Reshaping a minibinder for an LXG domain-containing protein

The target is an LXG domain-containing protein, or possibly one domain of it: MKPNTGFYVQKINDIVKETEAIGEKMNPNYEAIRQAIDEDKLADLTPESLQATTAIFEEGTAKYQAMLTEISQLRPPAKVLGIHKKFEKAYENYVAGCEEMIASIQKTVDVPAFDAAEAKQDAATDVISFAIQRMTNLLLGR

The starting binder is a helical miniprotein of 71 residues: NSLKKVLEEAKEYLKKHGFPGLNILAIYFRLRELGVSKEEIVEFFKEAAKELNIPNAEELLKEFEEFVKSQ

The predicted pose of the binder on its target:
Amino acid sequence: MKPNTGFYVQKINDIVKETEAIGEKMNPNYEAIRQAIDEDKLADLTPESLQATTAIFEEGTAKYQAMLTEISQLRPPAKVLGIHKKFEKAYENYVAGCEEMIASIQKTVDVPAFDAAEAKQDAATDVISFAIQRMTNLLLGR
Amino acid sequence: NSLKKVLEEAKEYLKKHGFPGLNILAIYFRLRELGVSKEEIVEFFKEAAKELNIPNAEELLKEFEEFVKSQ
Repeated sequence: MKPNTGFYVQKINDIVKETEAIGEKMNPNYEAIRQAIDEDKLADLTPESLQATTAIFEEGTAKYQAMLTEISQLRPPAKVLGIHKKFEKAYENYVAGCEEMIASIQKTVDVPAFDAAEAKQDAATDVISFAIQRMTNLLLGR
Repeated sequence: NSLKKVLEEAKEYLKKHGFPGLNILAIYFRLRELGVSKEEIVEFFKEAAKELNIPNAEELLKEFEEFVKSQ
């Protein structure tokens, strides 16, 4: 029985679009902390403001976790099975980076932990982008 | 005239989200599910790429046309 390539492609495309939308919603709160770190203005980040940011990041991270579950349940066409697994692992690493970033801003900002979480997210995003490009090329017959 | 409406919706989607290869494939399969012929889809993308001034459109469309032939 042939895998449903159309369903798979449409589902992956929806996941990518939703991932971008979640990130856009969280980005202002991330940028506020990044700027405070870079400008040595961490005192401007009250515990209350960090708690509000935590709530936003937790909401977005829960959505990412739901996306990861959807990715793990998809049945990829055989020719993209390997790259699908790479995509899934990279997405898992991205979610872990999000959880680590939340942990780094409790009450105060743990800057080394925030930076490490950011680096993990960035590395995971690079692998996700590569995986999507490779998957698309394989499905086009390249 | 539901075909025209479906194609107009696909074009607006492309205008908003662009022409990354995954997006092109997702639209192709969606239009096929809606009964749009392979030939109509190819013409749709050719017209959309021209209308939206997509860089490297000729190379992208050549790869897409080869994909459609393999279907």

The site spans two helical stretches of the target. One mixes small, nonpolar and polar residues, including T5, G6, V9, Q10, I12, N13 and K17. The other presents the hydrophobic pair L139 and L140, with R142 in a loop just beyond. The binder's second helix touches both stretches, while its first helix meets target N13 and K17 and its fourth meets target L139, L140 and R142.

All structures and outcomes here are computed predictions, unverified by experiment. Each trial makes one or more replacements in the template, meaning the best design so far.

1. L7F/F29Y enlarges two binder residues. L7 has no stable contact with the target, while F29 rests against target T5, G6 and V9. In this variant, binding is predicted to be stronger than in the starting design, and it becomes the template. Y29 covers the same patch, F7 stays off the target, and binder L22 picks up target V16. The contacts do not reveal which replacement helps.

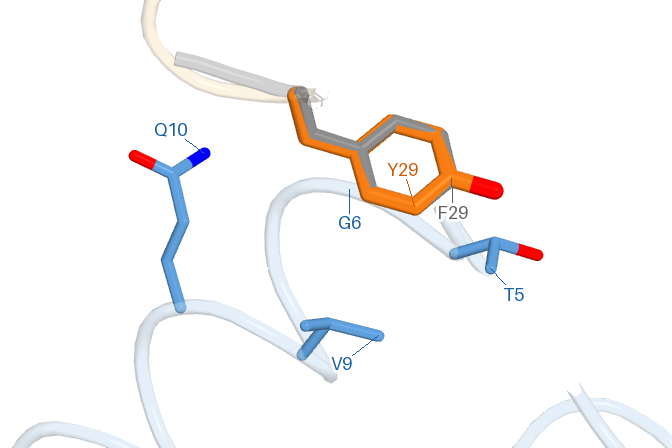
F29Y beside target T5, G6, V9 and Q10, with the old side chain in gray, the new one in orange and target residues in blue. Throughout, dashed lines are the polar contacts of just the one model drawn; the description keeps to bonds found in a majority of the models.

2. Y29R/R30W exchanges the ring lying on target T5, G6 and V9 for arginine, and an arginine hydrogen-bonded to target Q10 for tryptophan. With both in place, the binder is predicted to fall far short of the template. Its position on the target is too uncertain to read contacts from. A charge may suit the ring's patch poorly, or tryptophan may crowd the interface.

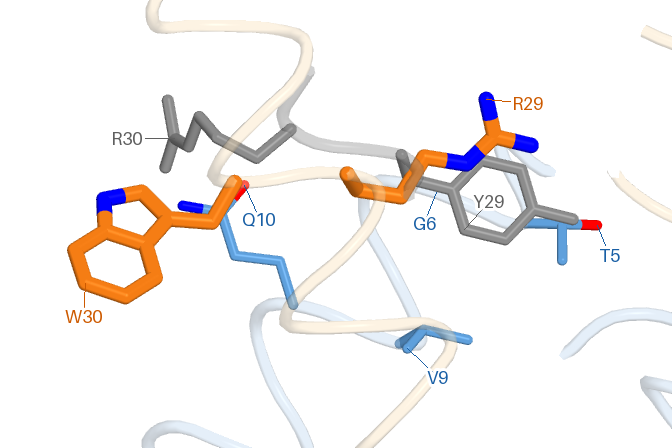
Y29R/R30W with target T5, G6, V9 and Q10.

3. F67H changes a fourth-helix residue that leans on target L140. Grafting it onto the template loosens the predicted grip, and no reliable bound arrangement emerges. Histidine is smaller and more polar than phenylalanine, so it is probably a poorer partner for a leucine side chain.

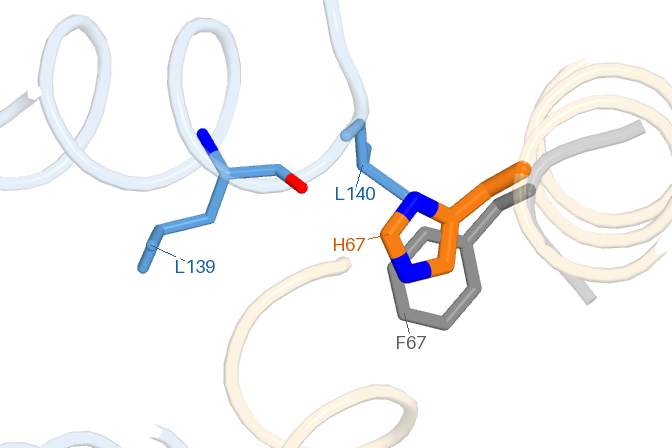
F67H near target L139 and L140.

4. L22F/L25I alters two leucines in the second helix. L22 touches target I12, N13 and V16, and L25 touches target T136, L139 and L140. The pair appears to compromise modelled binding. Yet F22 reaches widely, to target V9, I12, N13, I132, M135, T136 and L139, and I25 adds target V9. Touching more need not mean fitting better: the bulky ring or the differently branched isoleucine may strain the packing.

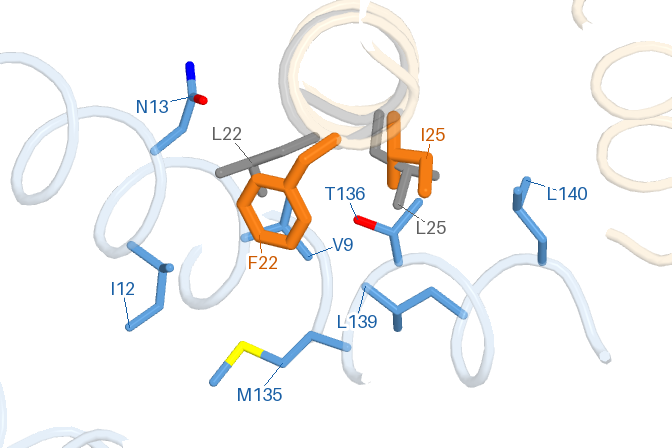
L22F/L25I among target V9, I12, N13, M135, T136, L139 and L140.

5. I24L changes a second-helix residue that makes no lasting contact with the target. Versus the template, this variant is predicted to be the stronger binder, and it is carried forward. L24 also stays off the target, and binder L22 loses target V16, so the contacts do not explain the gain. Leucine favors helices more than isoleucine does and may steady this one.

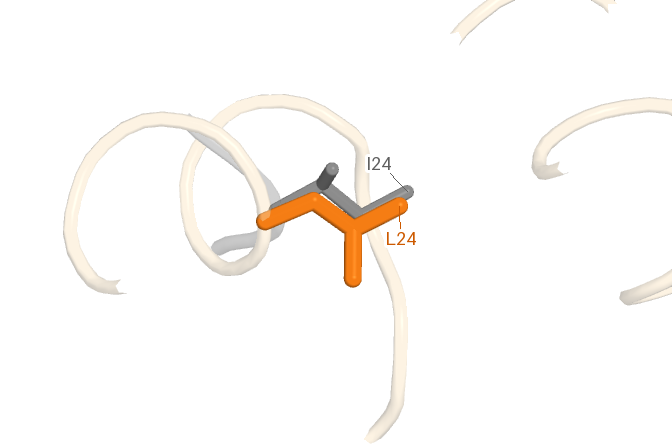
I24L, with no target residue close enough to be drawn.

6. E43K/F64L reverses a third-helix charge that has no stable target partner and shrinks a fourth-helix residue that grazes target L140. When the pair is introduced, predicted binding declines. Neither new residue holds a contact with the target. The cost could lie within the binder, in looser packing or an altered charge balance.

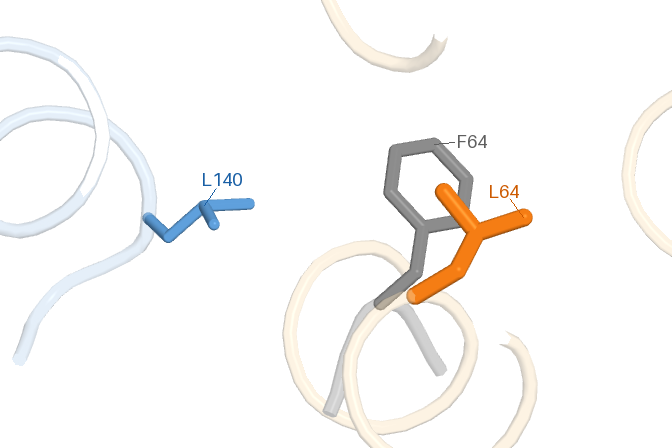
F64L near target L140.

7. A10E/E63L adds an acid to the first helix and removes one from the fourth. A10 has no regular target partner, while E63 lies against target R142 and forms a salt bridge with it. In this variant, binding is predicted to be far stronger, and it becomes the template. Binder E10 forms a salt bridge with target K17, and L63 nestles against target L140 and R142. Binder Y13 moves its hydrogen bond from target N13 to E20, binder K16 pairs with target E24, and binder L22 reaches target I132. Meanwhile, binder H17 and N23 lose their holds on target K17. Better charge matching at one edge and more hydrophobic cover at the other may both contribute.

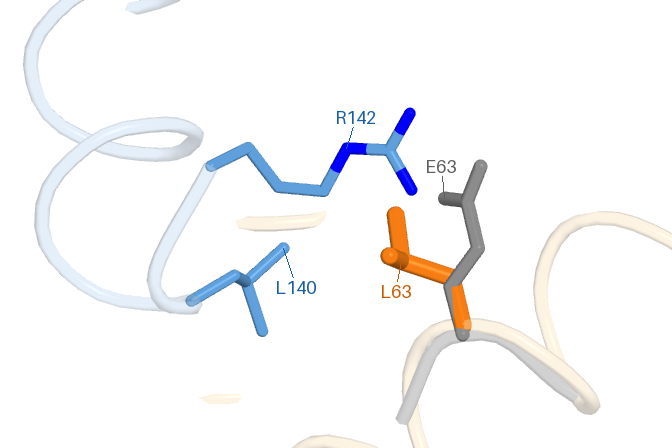
E63L with target L140 and R142.

8. A26D puts an acid where a small methyl group sits against target V9, Q10 and N13. With it in place, the binder is expected to underperform the template by a wide margin. D26 hydrogen-bonds to target N13 but loses V9 and lies near the target's negative D14. Although binder R30 pairs with that aspartate, the links from binder E10 to target K17 and binder Y13 to target E20 break. Charge repulsion and added bulk probably outweigh the new bonds.

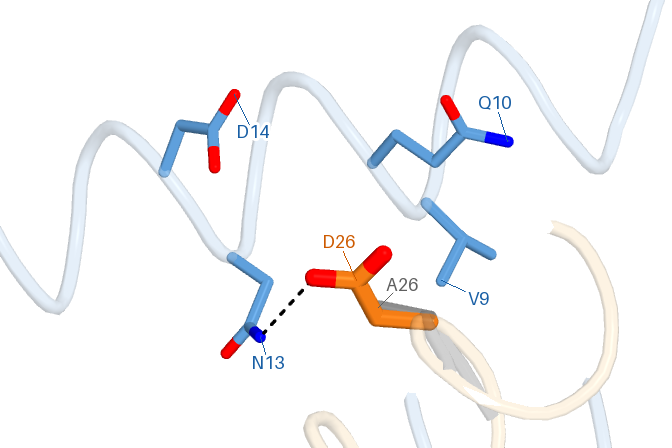
A26D with target V9, Q10, N13 and D14.

9. Y29L/R30H replaces the ring over target T5, G6 and V9, along with an arginine that now only brushes target Q10. Grafting the pair onto the template greatly loosens its computed grip. L29 keeps target G6 and V9 but misses T5, and H30 remains marginal. Binder A26 loses target V9 and Q10, and binder E33 loses its hydrogen bond to that glutamine. A flat ring may cover the surface around a glycine better than leucine can, though the change at position 30 could share the blame.

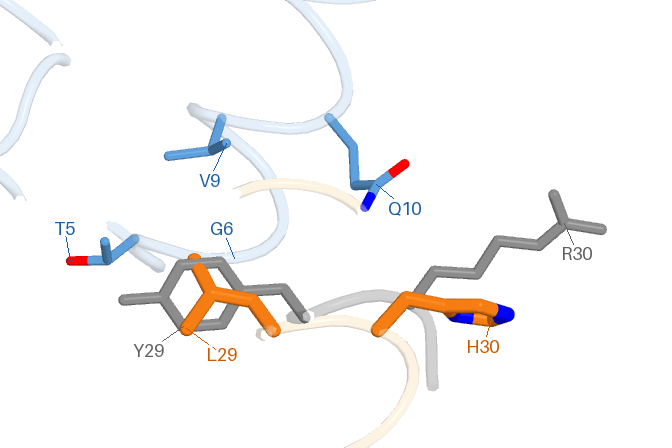
Y29L/R30H with target T5, G6, V9 and Q10.

10. F64G removes a side chain that only skims target L140. This replacement appears to compromise predicted binding severely. G64 has no stable target contact, but so small a loss hardly explains the result. The phenylalanine probably supports the binder's own packing, and glycine may also make the fourth helix less stable.

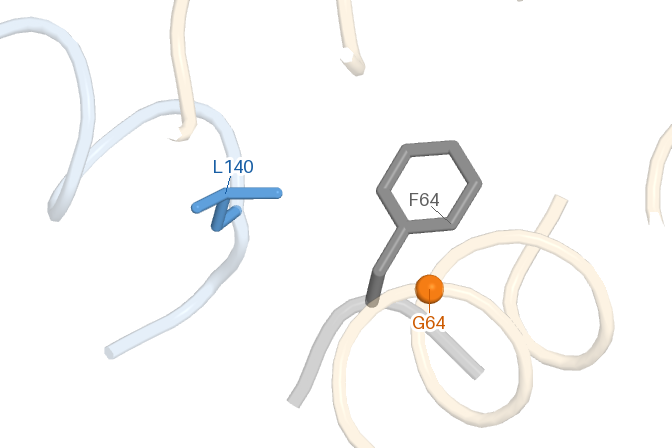
F64G near target L140.

11. N23L/F64V changes two residues at the fringe of the interface, with N23 just reaching target N13 and K17, and F64 just reaching target L140. Versus the template, this variant is predicted to be the weaker binder. L23 stays peripheral, V64 makes no lasting contact, and binder A26 and Y29 both slip off target V9. This fits a need for bulk at position 64, although N23L may also matter.

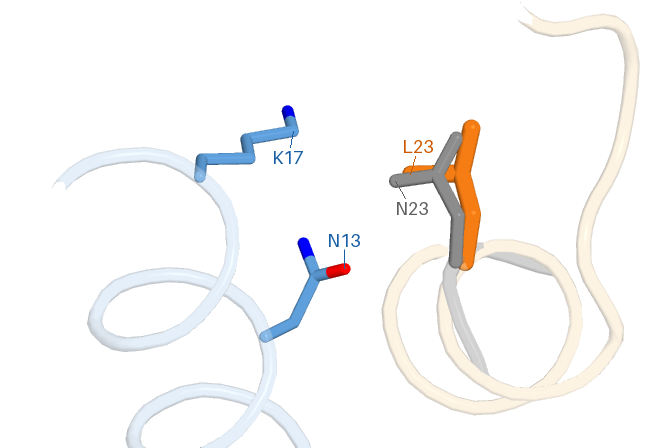
N23L with target N13 and K17.

12. L22I/A26T introduces two side chains that branch next to the backbone. L22 contacts target I12, N13 and I132, and A26 contacts target V9, Q10 and N13. When the pair enters the template, modelled binding declines sharply. I22 retains only target N13, while T26 hydrogen-bonds to that residue and loses target V9. As with A26D, a new hydrogen bond seems a poor trade for close nonpolar packing.

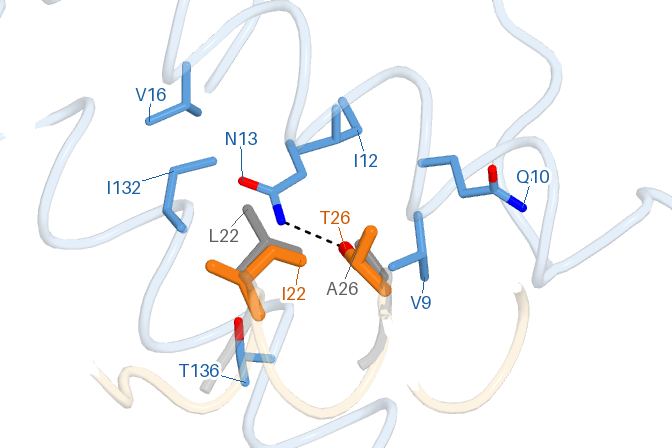
L22I/A26T among target V9, Q10, I12, N13, V16, I132 and T136.

13. L25I/Y29F reshapes the leucine against target L139 and L140 and removes the hydroxyl from the ring on target T5, G6 and V9. In this variant, predicted binding is about as strong as in the template, which stays unchanged. I25 keeps both leucines and adds target V9, and F29 covers the same patch as tyrosine. Unless the two effects cancel, the hydroxyl is dispensable and isoleucine is tolerated, making L22F the likelier problem in trial 4.

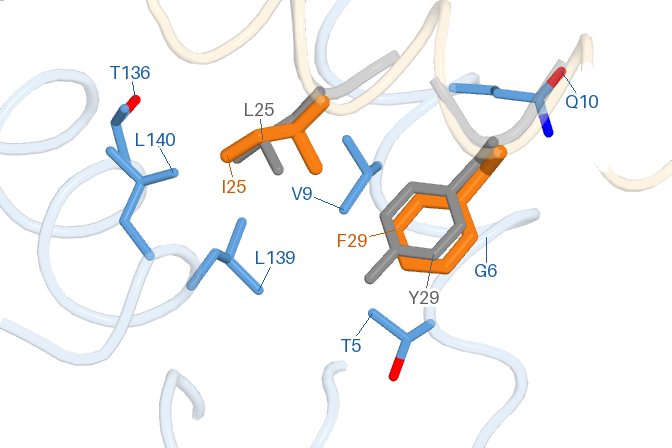
L25I/Y29F with target T5, G6, V9, Q10, T136, L139 and L140.

14. E10Q/Y13E moves a negative charge along the binder's first helix. E10 pairs with target K17, while Y13 lies against target K17 and E20 and hydrogen-bonds to the latter. With both replacements in place, the binder is predicted to trail the template badly. Binder E13 takes over the salt bridge, binder Q10 has no stable partner, and binder K16 loses target E24. Pairing with the target's lysine is apparently not enough without the surrounding network.

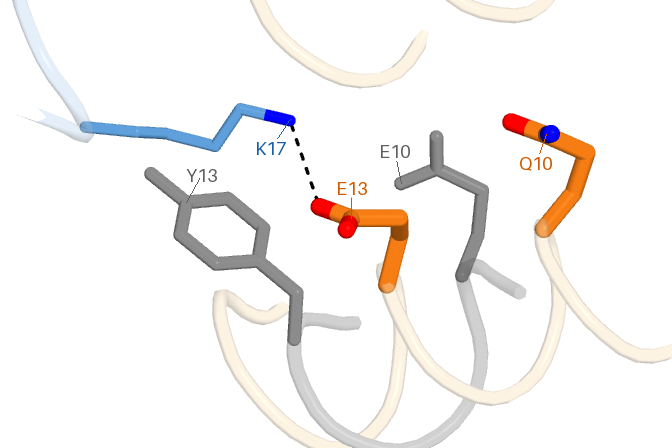
E10Q/Y13E near target K17, with the old binder laid onto the new pose.

15. E10P/L22M replaces the acid paired with target K17 and the leucine touching target I12, N13 and I132. Grafting these onto the template loosens its predicted grip a great deal. P10 offers no salt bridge, and the bonds from binder Y13 and K16 to target E20 and E24 disappear. M22 contacts target N13, M135 and T136. The first helix returns to its earlier partners, suggesting that E10 organizes this edge, though proline may also distort the helix and methionine may fit less well.

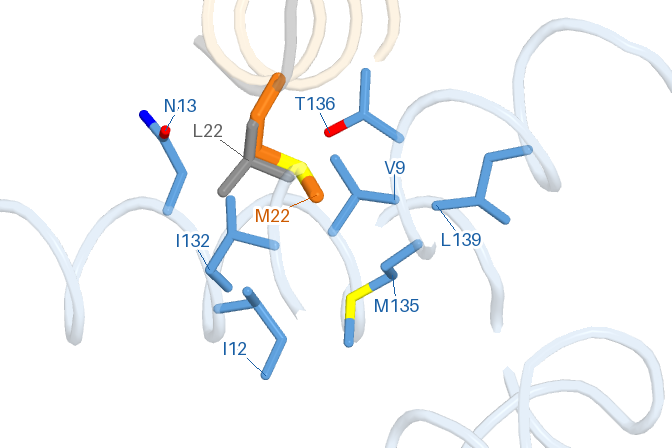
L22M among target V9, I12, N13, I132, M135, T136 and L139.

16. L25M lengthens the side chain resting on target L139 and L140. The replacement appears to weaken computed binding. M25 keeps both contacts and adds target T136, but binder L22 loses target I132 and binder L63 loses target L140. The longer, more flexible chain may gain its reach by unsettling its neighbors.

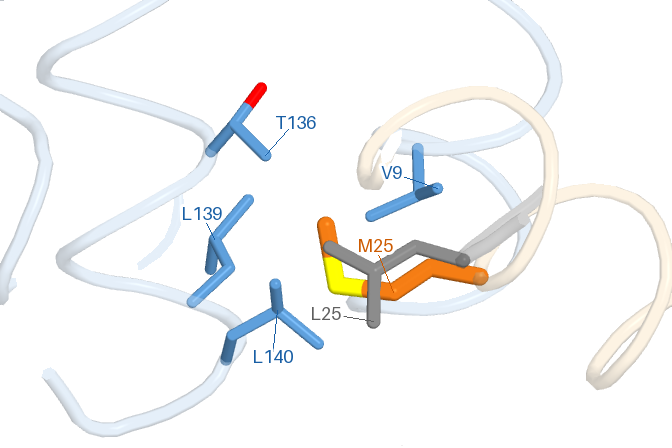
L25M with target V9, T136, L139 and L140.

The best design comes from trial 7, carries L7F/A10E/I24L/F29Y/E63L, and is predicted to bind far better than the start, with a confidently modelled interface: NSLKKVFEEEKEYLKKHGFPGLNLLAIYYRLRELGVSKEEIVEFFKEAAKELNIPNAEELLKLFEEFVKSQ

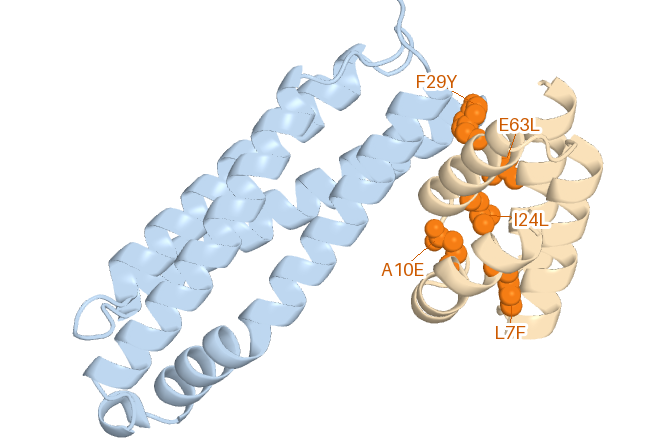
The final complex, with the target in pale blue, the binder in pale orange and side chains that differ from the start as orange spheres.

For this target, the predictions favor a closely fitted, mostly nonpolar face on the binder's second helix. That means leucine at 22 against target I12, N13 and I132, leucine or possibly isoleucine at 25 against target L139 and L140, and a small alanine at 26. Position 29 suits tyrosine or phenylalanine over target T5, G6 and V9, with binder E33 hydrogen-bonding to target Q10.

On the first helix, they favor complementary polar groups: binder E10 for target K17, Y13 for target E20, and K16 for target E24. On the fourth, they favor hydrophobic L63 and F67 around target L140. Binder L24 and F64 are also preferred despite little or no direct contact.

The predictions argue against an acid at binder position 26, methionine at 25, histidine at 67 and a smaller residue at 64. Less firmly, since these changes come only in pairs, they also argue against replacing binder E10 or L22, or losing the rings at 13 and 29.